Side-chain substitutions in a minibinder against a Budvicia lysozyme inhibitor

The binder covers a patch of beta strands and adjoining loops on a lysozyme inhibitor from Budvicia. The strands display a tryptophan, a methionine and aliphatic side chains among polar and charged groups, while the loops offer exposed backbone. The binder, a 79-residue miniprotein, meets this surface with its second and third helices and the loop between them. All structures and binding changes here are computed, not measured.

Target sequence: MKKLMLGLALVTLVGCNAAKTEKTTTETLIYYQCGNQPLDIRLDKEAQQVSVIIDGNEQHLRQVVSASGAQYSNAYYTFWSKGDSAMILRGTTIILNDCKLVP

Starting binder sequence: EEEEEEEEEEEARKLWEALLEQIRLLKEQVKESGDEDKISALEFLEDELEDLDENISMDELASNLEFFHKIIQSIINSR

A model of the two together, with the target as the first chain:
Amino acid sequence: MKKLMLGLALVTLVGCNAAKTEKTTTETLIYYQCGNQPLDIRLDKEAQQVSVIIDGNEQHLRQVVSASGAQYSNAYYTFWSKGDSAMILRGTTIILNDCKLVP
Amino acid sequence: EEEEEEEEEEEARKLWEALLEQIRLLKEQVKESGDEDKISALEFLEDELEDLDENISMDELASNLEFFHKIIQSIINSR
């Protein structure tokens, strides 16, 4: 009861819920060229996730254990990279192939 | 049990060898047809398979080899 007065009276700052979720996200941008199609990867190392747009929809892929290269997956897609090469799969079907890292 | 671990390692090694051979044979077949997309995919898979991290657990190795197998089957079945 007493602590209710403290929160209500003084913390009516703009009503921005984002103020409660102050965070710093550091993302690394990684660019590939897959033939004539660009592929832009946003890597969040802290969250072990990448973000990528596939068919106009942003996908969030979480790092999974891989026997070779680095793999990031969700229920539908996998981003798989090794060295300067990468691909995107939907399930076990390659949907983006021959992706080469761009400096 | 030693016997069980040896069987799992041998099965994984046999699968690895079979997949690598299958990829190489498919590359030769696809080169005759000139399907550049399939050639590129098979070359990526070959490079990944030749450079496996054998320090992961046997369960994870087996799962990854099965993933390779399914991708190869998808390439074979695609038009």

At the start, the binder's second helix lies across target Trp80, Lys82 and Met87, its loop meets target Ala67, and its third helix runs from target Val65 to Ile94. Each candidate is built on, and compared with, the best design so far, called the baseline.

The first candidate combines D47E in the second helix with I71R in the third, and predicted affinity falls sharply. In the baseline, binder Asp47 makes a salt bridge and a backbone hydrogen bond with target Lys82, while binder Ile71 rests against target Leu89, Thr92 and Ile94. The candidate cannot be placed reliably on the target. A charged arginine in that largely nonpolar patch is a plausible cause, but the two substitutions are not separated.

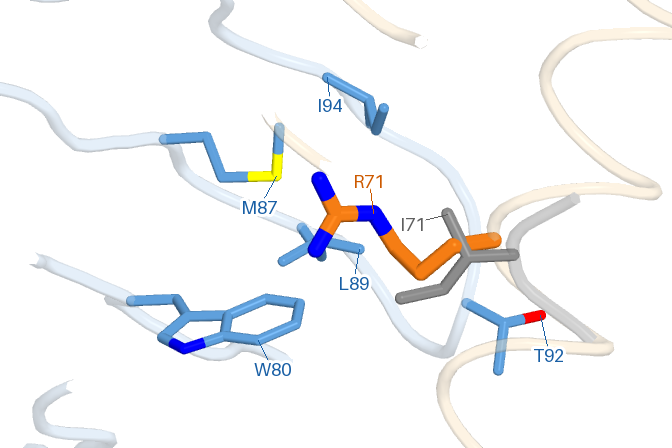
I71R laid onto the earlier design's pose, with the old side chain gray, the new one orange, and target Trp80, Met87, Leu89, Thr92 and Ile94 blue. Dashes in these pictures mark polar contacts in a single prediction; the text counts only contacts that most of the models share.

With E48L in the second helix, the modelled interaction gets much stronger. Binder Glu48 lies against target Ser68, Trp80 and Lys82, hydrogen bonding to the first two. Leucine gives up the side-chain hydrogen bonds but keeps those neighbours and the backbone bond to Ser68. Binder Phe44 now also reaches target Ser81 and Lys82, and binder Ile56 reaches target Val65, although binder Leu45 leaves the tryptophan. Burying a carboxylate probably costs more than its hydrogen bonds repay. E48L enters the baseline.

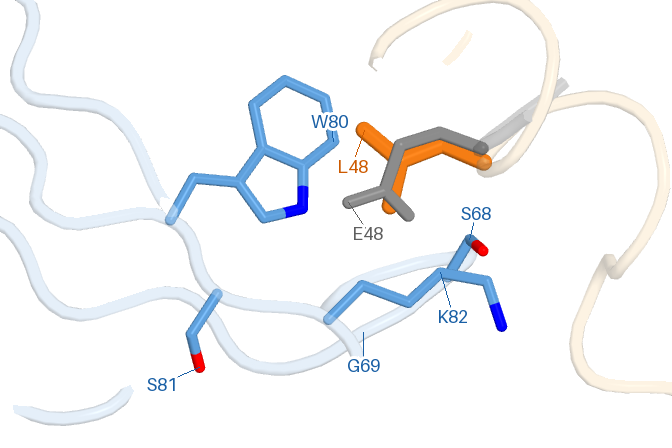
E48L beside target Ser68, Trp80, Ser81 and Lys82.

Together, E60D and F68V in the third helix are predicted to be beneficial. Each smaller side chain keeps its partner: target Val65 for binder Asp60, and target Trp80 for binder Val68. Binder Asp51 gains a backbone hydrogen bond with target Lys82, and binder Phe67 gains contact with target Thr78. Less bulk may let the helix settle more comfortably, though neither substitution can be credited alone. Both are carried forward.

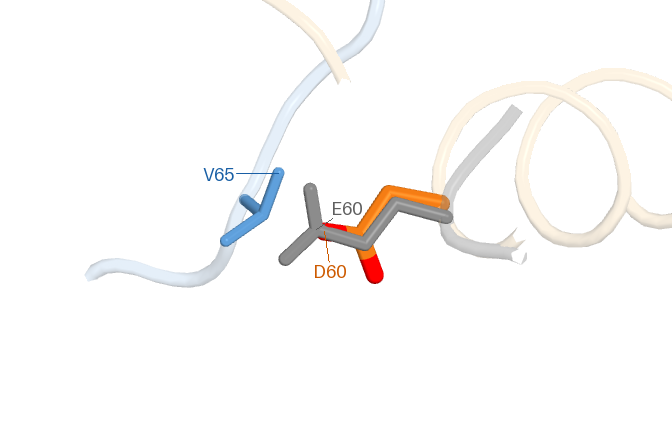
E60D next to target Val65.

Pairing S40K in the second helix with F67M in the third leaves predicted affinity about the same. Lysine adds a salt bridge to target Asp98, which serine merely contacts. Methionine retains target Thr78 and Trp80 but loses Thr92. Salt bridges near solvent often yield little, since water already satisfies both charges. The baseline stays.

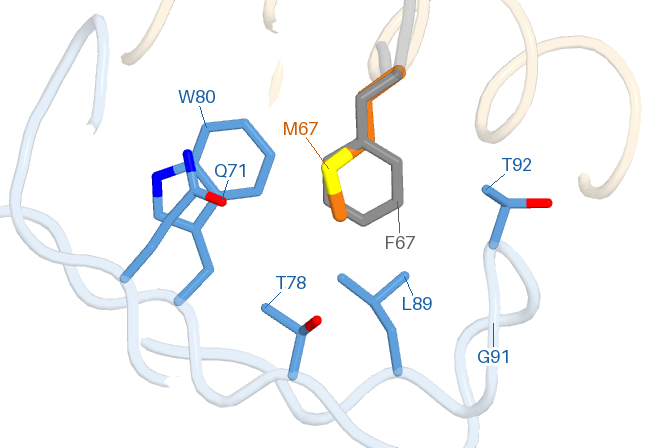
F67M among target Thr78, Trp80, Leu89 and Thr92.

D37E in the second helix and L52V in the loop are predicted to be neutral as a pair, and are not kept. Binder residue 37 preserves its backbone hydrogen bond with target Asn97, and valine touches target Ala67 as leucine does. Binder Ile71 slips off target Trp80 at no evident cost.

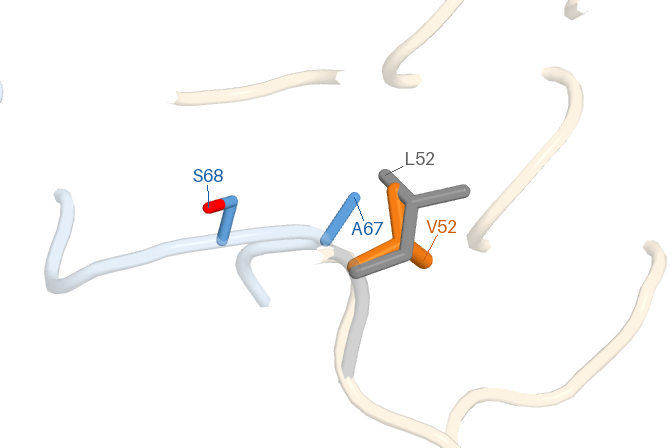
L52V near target Ala67 and Ser68.

A candidate carrying D47S and D53N is about as likely to bind as the baseline, by the model. Binder Asp47 by now only grazes target Ser68 and Lys82, as does serine. In the binder's loop, Asn53 keeps the backbone-to-backbone bond with target Ala67, adds hydrogen bonds to the backbone of target Ser66 and Gly69, and leans on Ala67 and Ser68. Binder Ile71 loses target Trp80. Extra contacts need not bring a net gain, and the baseline stands.

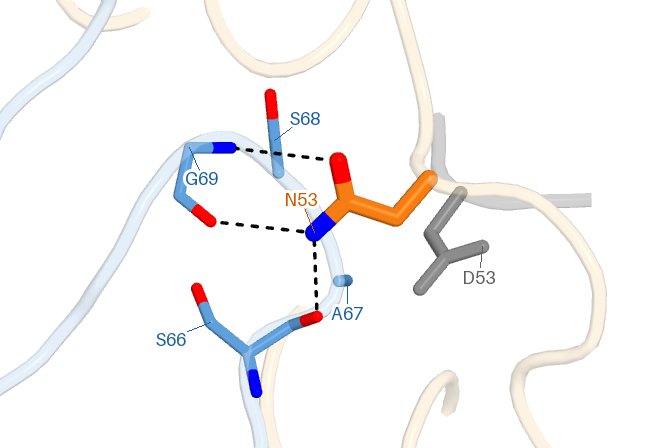
D53N alongside target Ser66, Ala67, Ser68 and Gly69.

Under D53E and F67L, the modelled interface holds roughly level. Binder Glu53 keeps the backbone bond with target Ala67 and also rests against it. Binder Leu67 retains target Trp80 while giving up Thr78 and Thr92, which suggests that an aromatic ring is dispensable here. Neither substitution is adopted.

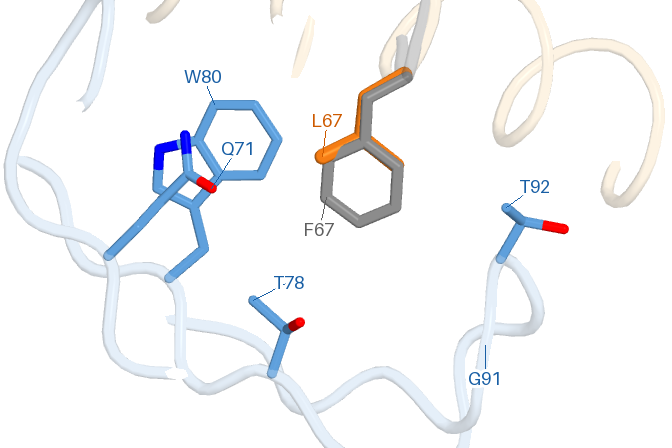
F67L with target Thr78, Trp80 and Thr92.

F44R, in the second helix, is predicted to be strongly deleterious. Binder Phe44 spreads over target Trp80, Ser81, Lys82, Ser85, Ala86 and Met87, whereas arginine only brushes Met87 and Asn97. The binder shifts, losing the backbone hydrogen bonds from its Asp37 and Asp51 to target Asn97 and Lys82, and the contact of its Ser40 with target Asp98. A flexible, charged chain apparently cannot replace the flat, nonpolar ring that seats this helix on the strands.

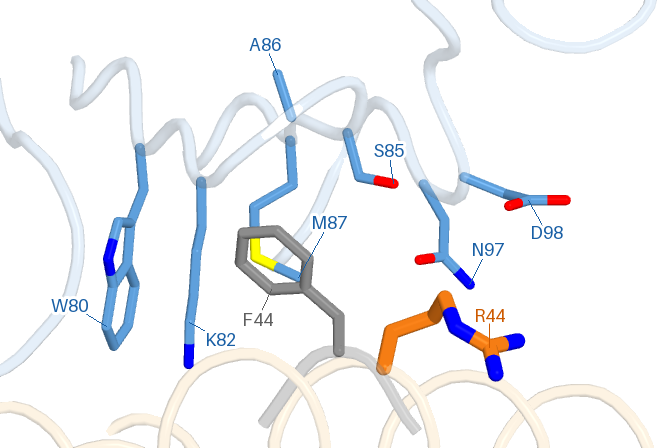
F44R amid target Trp80, Lys82, Ser85, Ala86, Met87 and Asn97.

S40R makes little difference to predicted affinity. Arginine contacts target Asp98, as serine does, without forming a salt bridge. As in the earlier candidate with lysine, placing a positive charge by this acid offers no apparent advantage, so serine remains.

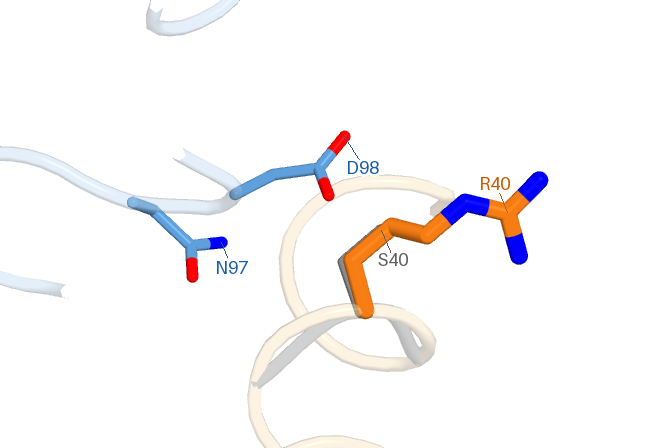
S40R near target Asn97 and Asp98.

The second-helix substitution E36Y is predicted to be neutral. Binder Glu36 has no consistent partner, while tyrosine reaches target Asp98 with a hydrogen bond. At the rim of the interface, that bond probably just replaces one to water. The baseline is unchanged.

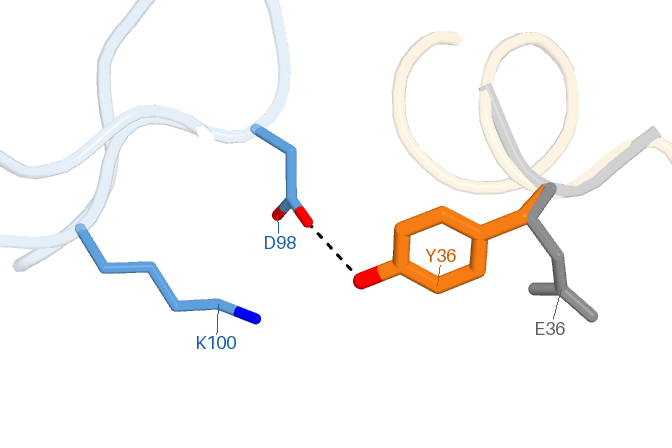
E36Y with target Asp98 and Lys100.

With D60S and N64Q in the third helix, the modelled interaction keeps about the same strength. Serine has only a faint contact with target Val65. Like binder Asn64, glutamine lies against target Ser66 and Ala67 and hydrogen bonds to Gln71 and the Ala67 backbone, but it drops the bond to the Val65 backbone. Binder Phe67 and Ile71 lose target Thr78 and Trp80, respectively. The surviving contacts seem sufficient, but the pair is not retained.

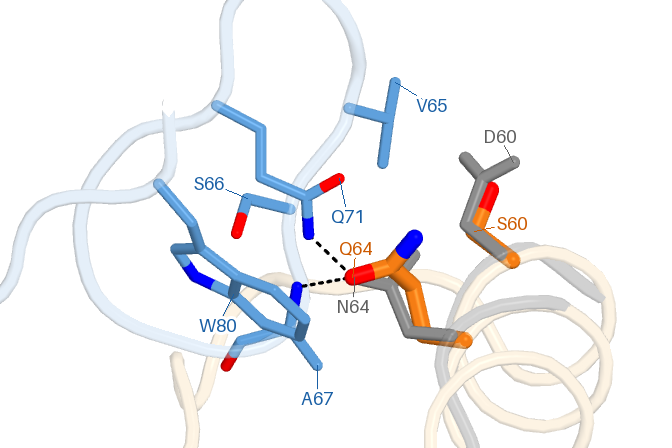
N64Q and D60S by target Val65, Ser66, Ala67 and Gln71.

On its own, D47S leaves predicted affinity essentially where it was. Both aspartate and serine only skim target Ser68 and Lys82, so there is presumably little to lose. Binder Ile71 again parts from target Trp80, and the baseline keeps its aspartate.

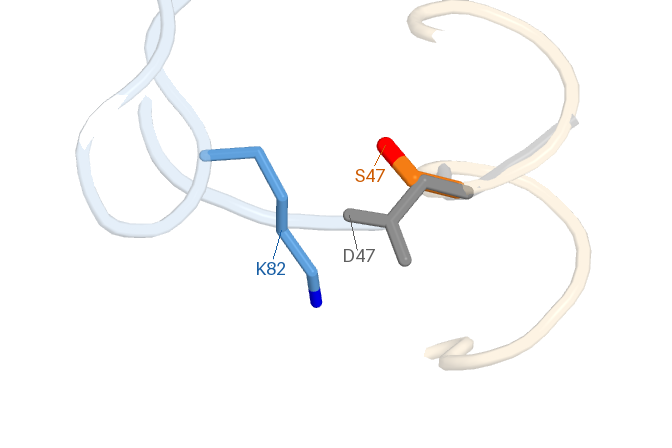
D47S next to target Lys82.

I71Y makes the design far less likely to bind, by the model. Tyrosine still meets target Trp80, Leu89 and Thr92 but loses Ile94. One helical turn away, binder Phe67 loses its hold on target Thr78, Trp80 and Thr92. The larger ring probably fits poorly in a space suited to isoleucine and displaces its neighbour.

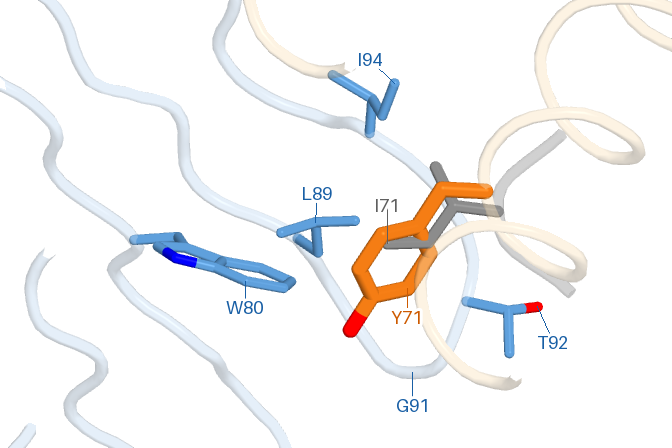
I71Y among target Trp80, Leu89, Thr92 and Ile94.

When F44S and L48N are combined, the modelled interface deteriorates greatly. Serine trades the ring's broad contact for hydrogen bonds to target Asn97 and Asp98. Asparagine stays against target Trp80 and Lys82 but keeps only the backbone bond with Ser68. Binder Leu45 regains the tryptophan, while binder Asp37, Ser40 and Asp51 lose the same contacts as with F44R. Lost nonpolar burial is the likely cause, although each substitution's share is unknown.

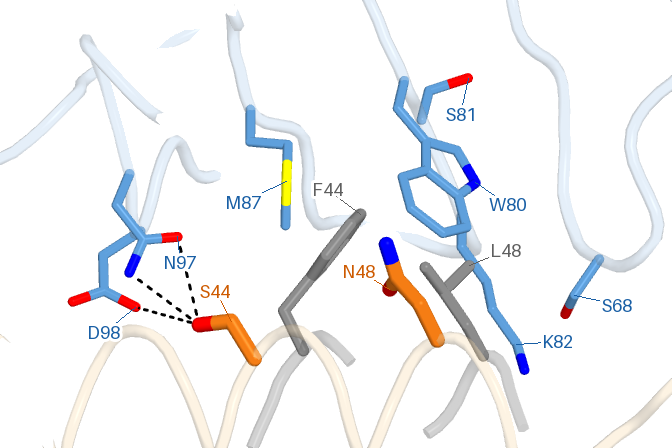
F44S and L48N with target Ser68, Trp80, Lys82, Met87, Asn97 and Asp98.

With N64R, the modelled interaction gets weaker. Arginine lies along target Val65, Ser66 and Ala67 but makes none of asparagine's hydrogen bonds to that backbone or to target Gln71. Binder Phe67 also loses target Thr78. Since the glutamine candidate keeps most of those bonds and holds level, an amide appears well matched to this site.

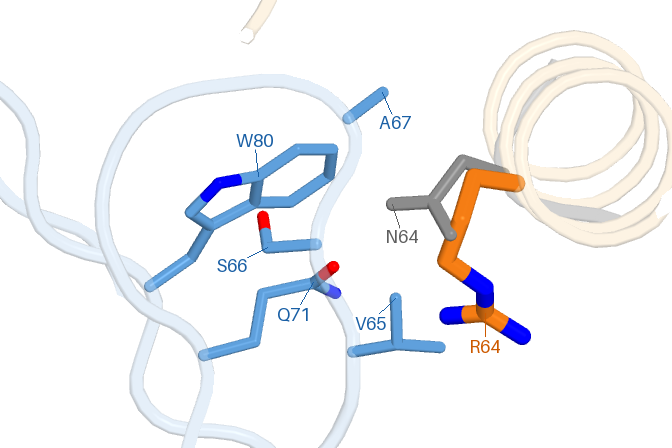
N64R beside target Val65, Ser66, Ala67 and Gln71.

F67M alone is predicted to be neutral and is set aside. Methionine again covers target Thr78 and Trp80 without reaching Thr92. This suggests that the earlier pairing with S40K involved two small effects, and hid no large gain cancelled by a large loss.

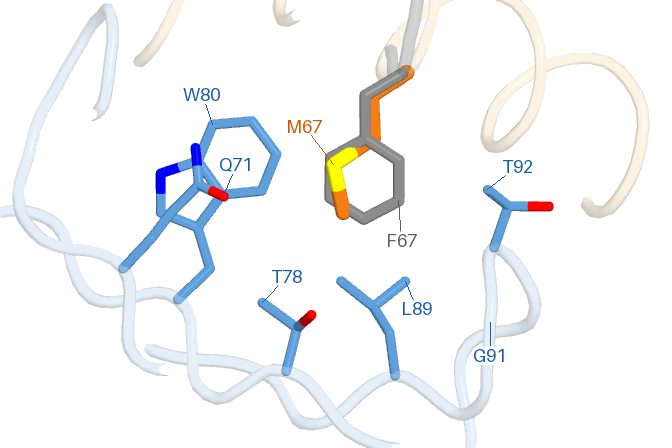
F67M near target Gln71, Thr78, Trp80 and Thr92.

For A41S with F44L, both in the second helix, predicted affinity falls steeply. Binder Ala41 hardly reaches the target, whereas serine hydrogen bonds to target Asn97. Of the phenylalanine's partners, leucine keeps only target Met87. Binder Leu48 trades its close fit against target Ser68 for Ser81 and Met87, binder Leu45 meets target Trp80, and binder Asp37 and Ser40 lose their contacts. Nonpolar character alone seems insufficient at position 44, though A41S may contribute.

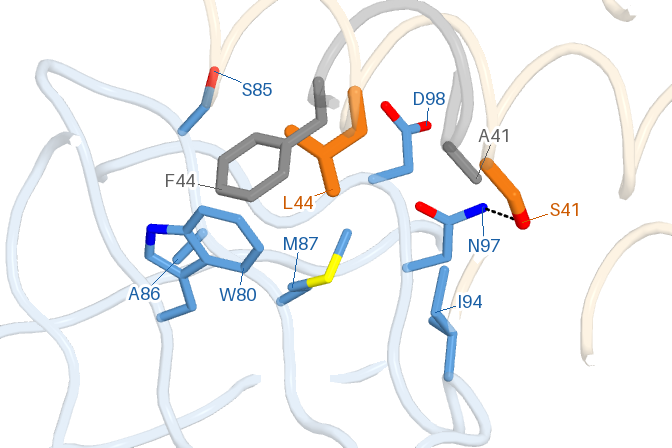
F44L and A41S with target Trp80, Met87, Ile94 and Asn97.

The best design overall carries E48L, E60D and F68V. Its interface is modelled with confidence, and its predicted affinity is far above that of the starting binder.

Final binder sequence: EEEEEEEEEEEARKLWEALLEQIRLLKEQVKESGDEDKISALEFLEDLLEDLDENISMDDLASNLEFVHKIIQSIINSR

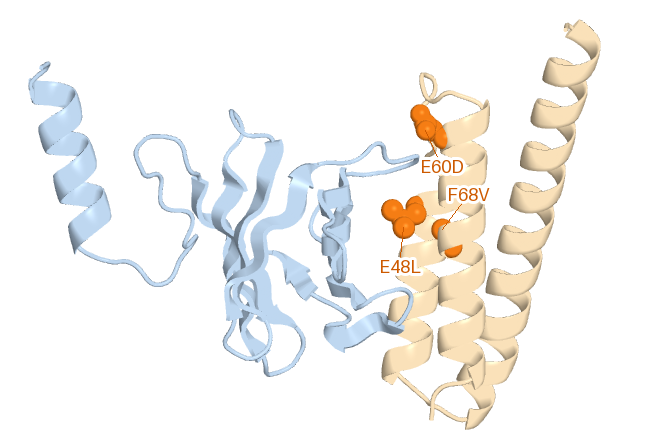
The whole final complex, with the target pale blue, the binder pale orange and the side chains that differ from the start as orange spheres.

The predictions favor a binder that surrounds target Trp80 with well-fitted nonpolar side chains. On the second helix, that means phenylalanine at 44, spanning the strands from target Trp80 to Met87, and leucine in preference to glutamate at 48. On the third, it means isoleucine at 71 against target Leu89, Thr92 and Ile94. Valine at binder position 68 is favored together with aspartate at 60, while position 67 accepts phenylalanine, methionine or, in the pairing tried, leucine.

Around this core, the model favors an amide at binder position 64 to hydrogen bond with target Gln71 and the backbone around Ala67. The best design also retains the binder loop's backbone bond to target Ala67 and the salt bridge from binder Asp51 to target Lys82. Added polar contacts from binder positions 36, 40 and 53 bring no clear predicted gain. The changes to avoid are replacing the ring at 44, putting a large polar or charged residue at 71, returning 48 to a polar side chain, and exchanging the amide at 64 for arginine.